The target was the FAD assembly factor SdhE from Alphaproteobacteria.

Target sequence: MTLDHMRLPGNRQAGGKMEEHEERLRKLRMRSWRRGIKEMDLILGPFSDSEIEAMSPADLDLYEVLLNENDQDLYPWITARFSGNHPGPEQFSALLDRVADFARDRLAKKN

Starting antibody Fv, numbered sequentially along its heavy (H:) and light (L:) chains: VH: EVQLQQSGPELVKPGASVKISCKASGYTFTKLKMNWMKQSPEKSLEWIGEIKPSTGSTTDNQKFKAKATLTVDKSSSTAYMQLKSLTSEDSAVYYCARDGLKYWGQGTSVTVSS VL: DIVLTQSPASLAVSLGQRATISCRASESVAWGDVNLLQWYQQKPGQPPKVLIYAGSNLASGVPARFSGSGSGTDFSLNIHPVEEDDIAMYFCQQDLLWPYTFGGGTKLEIK

Co-folded model of the target and the binder:
Amino acid sequence: MTLDHMRLPGNRQAGGKMEEHEERLRKLRMRSWRRGIKEMDLILGPFSDSEIEAMSPADLDLYEVLLNENDQDLYPWITARFSGNHPGPEQFSALLDRVADFARDRLAKKN
Amino acid sequence: EVQLQQSGPELVKPGASVKISCKASGYTFTKLKMNWMKQSPEKSLEWIGEIKPSTGSTTDNQKFKAKATLTVDKSSSTAYMQLKSLTSEDSAVYYCARDGLKYWGQGTSVTVSS
Amino acid sequence: DIVLTQSPASLAVSLGQRATISCRASESVAWGDVNLLQWYQQKPGQPPKVLIYAGSNLASGVPARFSGSGSGTDFSLNIHPVEEDDIAMYFCQQDLLWPYTFGGGTKLEIK
């Protein structure tokens, strides 16, 4: 993604590509927080808030594809990783590992 | 086949340091955390801490924070644990285990003799 | 720290009968419907081997005569029928919160 020179609020023309990217991130965060299972909100929501801004374009594309999976599949794929099992499609394996690791650290810290 | 191969037994004097290695194979070393455990004859298993090989970031059991230092060498797919200022209470078998504690190394016996 | 209390400390069971080992946690080890509680078998001179993960899931390659049950704070490992090969130490372990902790162990013998 190419960034234009950033502008201050009130200048619509120079911010087109930056605004498009930020809008994509906002939509992905919304999809991450609005799941069919509340536990999936708590897994994907915080991950998206923390991790997706820094993703490469390829990783962000893969994340978007992952979000198309239903929670009945995602939930066991992710939670099985809490116990050292790595189910799910190979194309998602590294991403699921990263999501599960983030969730585990966040949960394990909670006092 | 996932394998975790640990370094051999150590006989050391009080006050010395020892560095235990754990070489991983059968999976991508940088993708998964490595854990370390202590098992002494008179105690249950104790979790020492974990390290993320990709970043070197650690989370340590506070009980062992001053005793144990966890590191990795990504190029050799090897995790290390250094134990310092050894006393007889550090005599134990030490294990590495992959994330989720599903795959364990064979153990490294450390004996601290006065 | 979450304290795991196993009982009994030692158990003698006739071949072919049922062995039941209890693990009680000082606070819940559940997140949603996932119980972050494992059972391990350890024979002399060997590392622990996982039998049950996430409270009730049988690990790959483990015989079906092993089973786990319970939730929250109270868990059981059942072995039925008990065989000679089952002489070992058994440990429960939680990985919900740092530091991860283990039960004190139960020695199983054949009488």

Every structure and outcome here came from computational prediction, and none was measured in an experiment.

Round 1 tried H:K33Q, a variant one would expect to bind far more weakly than the starting design. In CDR-H1, H:Lys33 had formed salt bridges with the target's Asp101 and Asp105 (target residues carry no prefix). Glutamine can hydrogen bond but has no charge, and the variant could not be docked convincingly. This acidic patch seemed to need a positive partner.

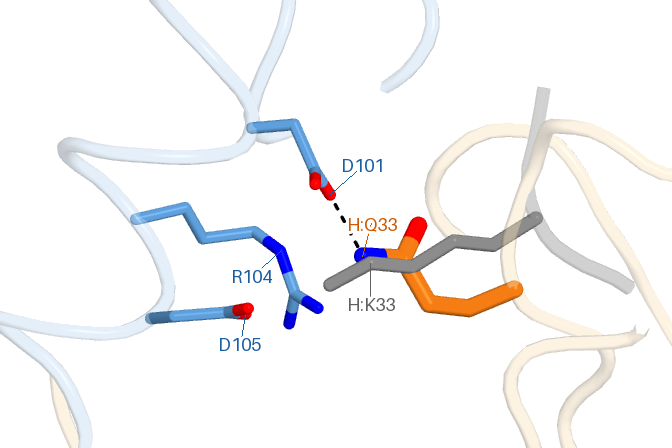
H:K33Q near Asp101, Arg104 and Asp105, with the old side chain in gray, the new one in orange and target residues in blue. Only one of the repeated predictions is pictured each time, with dashes for its possible hydrogen bonds; a bond that most other predictions lack is treated as absent in the text.

In round 2, L:L97R was predicted to perform better than the starting design, and it became the running best. The CDR-L3 leucine had rested against Ala108. Arginine instead hydrogen bonded to the backbone of Leu107 and Lys110 and lay against Lys110. Where a helix ends, as the target's did here, backbone carbonyls are often left free, which plausibly suited a long hydrogen bond donor.

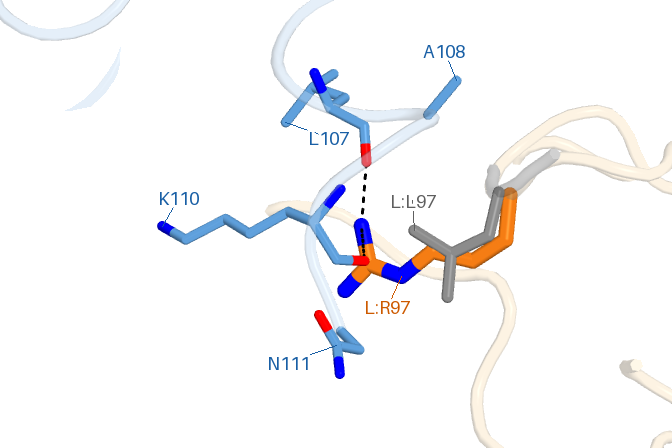
L:L97R with Leu107, Ala108, Lys110 and Asn111.

Round 3's L:Y53I variant was predicted to bind worse than the running best. The framework tyrosine had covered Ser83 and Asn85, whereas isoleucine reached only Ser83. H:Leu32 also lost touch with His86. A short, branched side chain apparently could not replace the ring's broad surface.

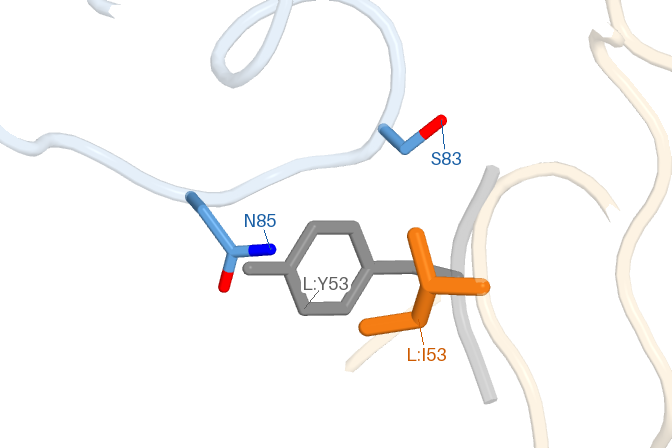
L:Y53I beside Ser83 and Asn85.

Following L:Y53E in round 4, predicted binding fell far below that of the running best. The model could not settle on a complex, so there were no new contacts to inspect. Glutamate presumably gave up the ring's packing while bringing a charge to the neutral Ser83 and Asn85. The tyrosine stayed.

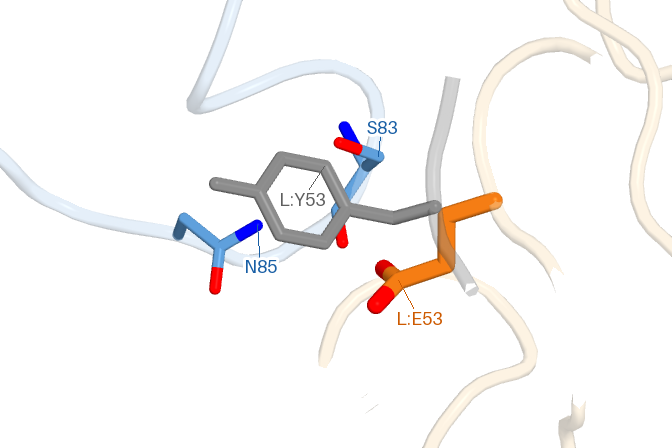
L:Y53E with Ser83 and Asn85.

Round 5 made L:L96I, which one would expect to bind about as tightly as the running best. In CDR-L3, leucine had only grazed Leu107 and Ala108, and isoleucine settled against Leu107. Reshaping a hydrophobic side chain seemed to matter little here, and the mutation was not kept.

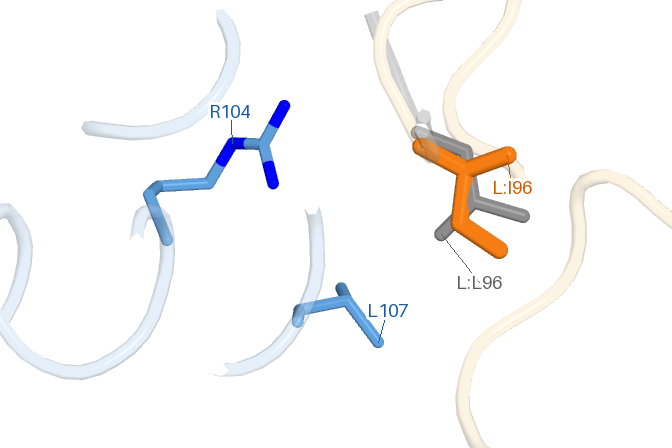
L:L96I near Arg104 and Leu107.

In round 6, L:L36P performed far worse than the running best in the prediction. L:Leu36, in CDR-L1, had leaned on Phe82, and the proline variant yielded no reliable binding arrangement. Proline has less reach and restricts the backbone, so it may have both removed a hydrophobic contact and distorted the loop.

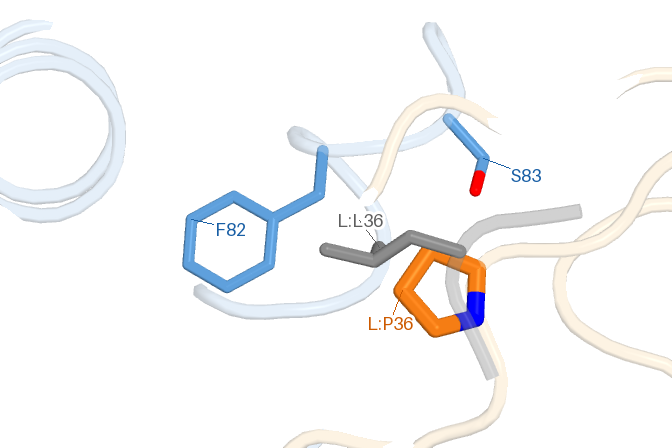
L:L36P beside Phe82 and Ser83.

Round 7's H:K102H variant was modelled as binding far worse than the running best. The CDR-H3 lysine had donated a hydrogen bond to Asn85, while with histidine the antibody's placement became uncertain. Being shorter, stiffer and mostly uncharged, histidine may have been unable to meet this target loop in the same way.

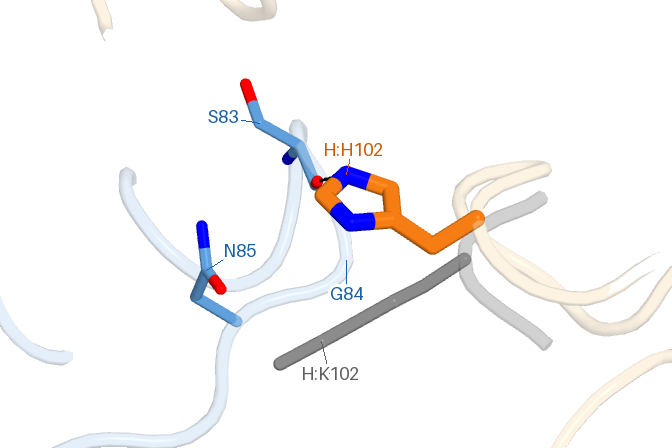
H:K102H next to Ser83, Gly84 and Asn85.

With L:L36F in round 8, the target was predicted to be bound better than by the running best. Phenylalanine kept leucine's contact with Phe82 and also reached Arg104. A flat aromatic ring can pack well against both another ring and an arginine, a likely reason for the gain.

The surroundings shifted too. H:Lys31 gained a salt bridge with Asp97, and L:Asp33 replaced L:Val34 in packing against Tyr75, while the contacts of H:Leu32 with His86 and L:Tyr53 with Asn85 disappeared. The mutation joined L:L97R in the running best.

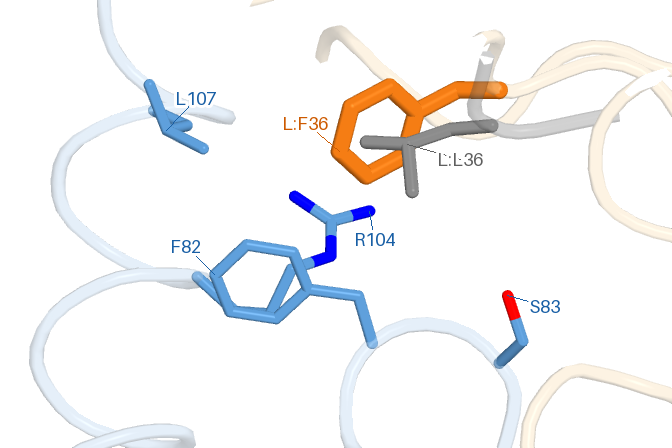
L:L36F among Phe82, Ser83, Arg104 and Leu107.

Round 9 tested H:K52R, which one would expect to bind about as tightly as the running best. At this CDR-H2 position, arginine reproduced lysine's salt bridges with Asp101 and Asp105, although H:Lys33 lost its bridge to Asp101. Either positive side chain seemed to serve, and the lysine was retained.

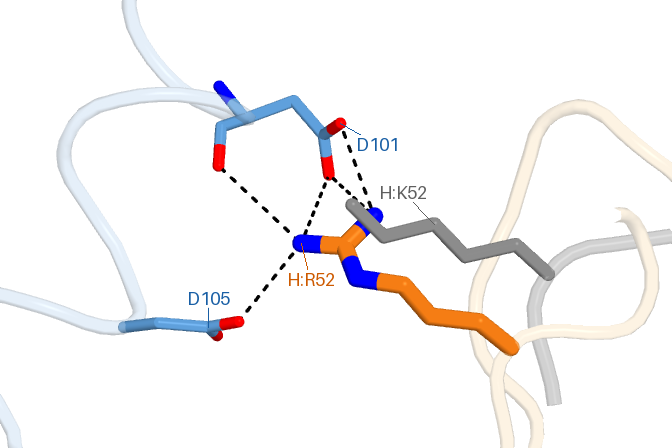
H:K52R facing Asp101 and Asp105.

In round 10, L:R97E was computed to perform worse than the running best. Glutamate touched Ala108 and Asn111, but arginine's hydrogen bonds to the backbone of Leu107 and Lys110 were gone. Like the original leucine, glutamate has no side-chain donor to offer a carbonyl, which supported the idea that those bonds were behind arginine's advantage.

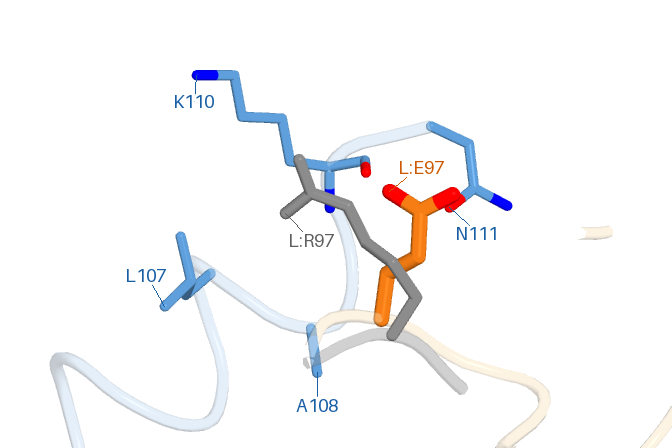
L:R97E with Leu107, Ala108, Lys110 and Asn111.

Round 11's L:W31A variant was predicted to bind far worse than the running best. From CDR-L1, the tryptophan had nestled among Glu39, Leu42, Ile43, Phe82 and Leu107, a largely hydrophobic surface drawn from distant parts of the target's sequence. Alanine's methyl group could cover little of it, and no dependable complex emerged. The tryptophan looked like an anchor.

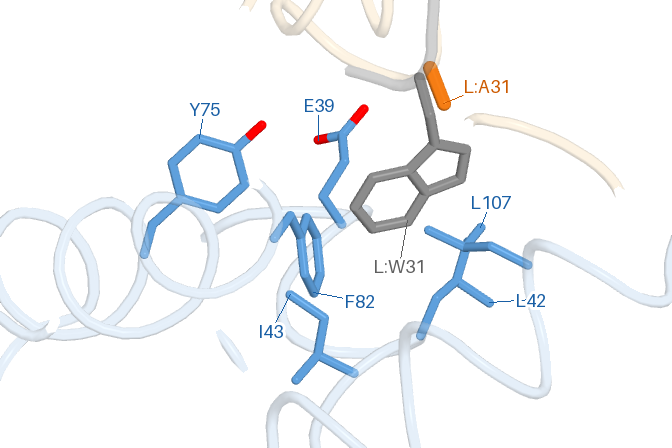
L:W31A laid onto the earlier design's pose, with Glu39, Leu42, Ile43, Tyr75, Phe82 and Leu107.

Following L:Y100E in round 12, predicted binding was far weaker than that of the running best. The CDR-L3 tyrosine had only brushed Arg104. Glutamate, despite its opposite charge, made no lasting contact with that arginine or any other target residue, though L:Leu96 gained a backbone hydrogen bond to Arg104. The contacts did not explain so large a drop.

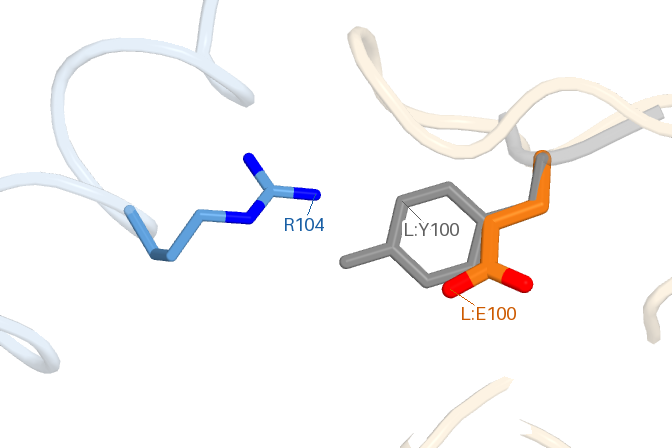
L:Y100E near Arg104.

Round 13 tried L:Y100R, which one would expect to bind more weakly than the running best. Replacing the tyrosine put a positive charge close to Arg104, and H:Asp99 came near the similarly charged Asp101. Packing was lost between L:Phe36 and Arg104, L:Trp31 and Phe82, and L:Asp33 and Tyr75, although H:Leu32 regained His86 and L:Val34 regained Tyr75.

Repulsion may have contributed, but it could not account for glutamate faring even worse. More plausibly, the tyrosine, which was kept, helped hold the binding surface in shape.

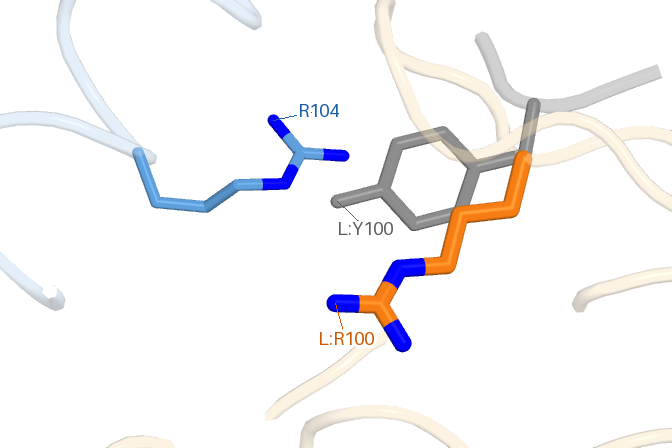
L:Y100R near Arg104.

In round 14, L:L96R was predicted to perform better than the running best, and it was carried forward. Leucine had only skimmed Arg104, Leu107 and Ala108, whereas arginine hydrogen bonded to the backbone of Leu107. Its neighbor L:Arg97 gained a bond to the backbone of Lys109, while L:Trp31 lost contact with Phe82. Since isoleucine's packing had made little difference here, the benefit likely came from another donor at the end of the helix.

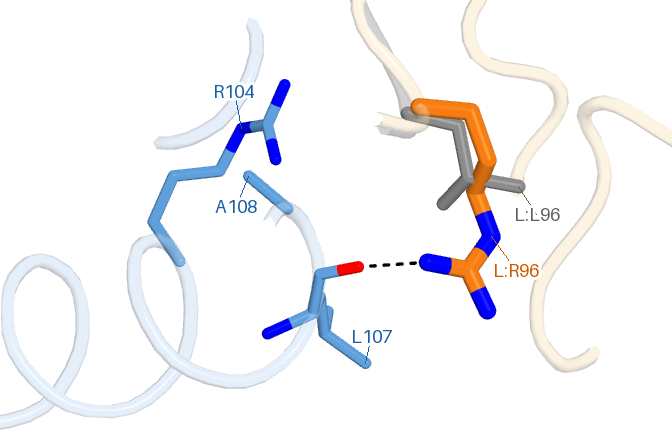
L:L96R with Arg104, Leu107 and Ala108.

Round 15's H:K102Y variant was computed to bind worse than the running best and was dropped. By then the lysine made only glancing contact with Ser83, Gly84 and Asn85. Tyrosine packed against Ser83, and H:Lys33 lost its salt bridge with Asp101, but that loss had been tolerated in round 9, so the contacts were no full explanation. As histidine had also fared poorly, the position may have favored lysine's charge or flexibility over a ring.

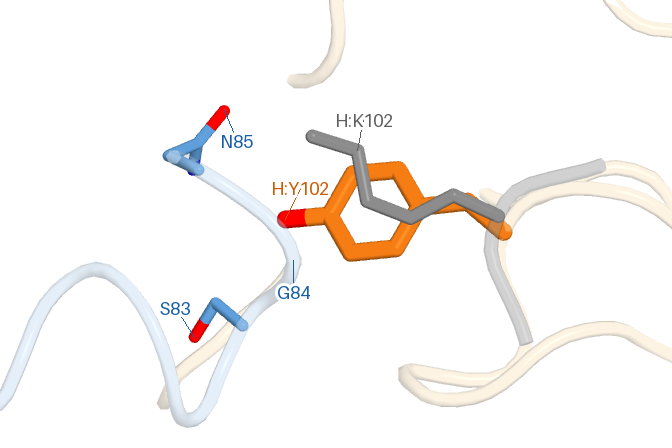
H:K102Y next to Ser83, Gly84 and Asn85.

The best design overall combined L:L97R, L:L36F and L:L96R. It had a confidently modelled interface and was predicted to bind far better than the starting design.

Final sequence: VH: EVQLQQSGPELVKPGASVKISCKASGYTFTKLKMNWMKQSPEKSLEWIGEIKPSTGSTTDNQKFKAKATLTVDKSSSTAYMQLKSLTSEDSAVYYCARDGLKYWGQGTSVTVSS VL: DIVLTQSPASLAVSLGQRATISCRASESVAWGDVNFLQWYQQKPGQPPKVLIYAGSNLASGVPARFSGSGSGTDFSLNIHPVEEDDIAMYFCQQDRRWPYTFGGGTKLEIK

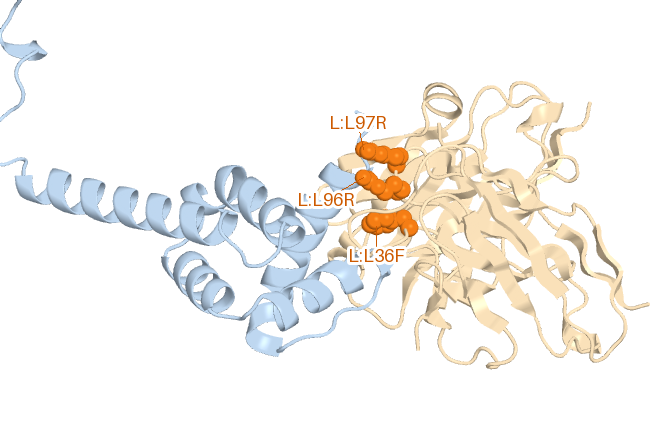
The final complex, with the target in pale blue, the binder in pale orange and the side chains that differ from the start as orange spheres.

For this target, the predictions favored positive charges facing Asp101 and Asp105: lysine at H:33, and lysine or arginine at H:52. They favored aromatic side chains nearby, with L:Trp31 on the patch around Leu42, Ile43 and Leu107, L:Phe36 against Phe82 and Arg104, and L:Tyr53 over Ser83. At the helix end, from Leu107 onward, they favored arginines at L:96 and L:97 that could bond to the target's backbone. L:Trp98 on Ala108 and the final design's salt bridges from L:Asp95 to Arg104 and L:Asp1 to Lys110 also lined the interface, but those positions were never varied.

The predictions argued against neutralizing H:Lys33, shrinking L:Trp31 or L:Tyr53, and placing proline at L:36 or glutamate at L:53 or L:97. They also favored leaving L:Tyr100 and H:Lys102 alone: although these ended up making little contact with the target, every replacement tried lowered predicted binding.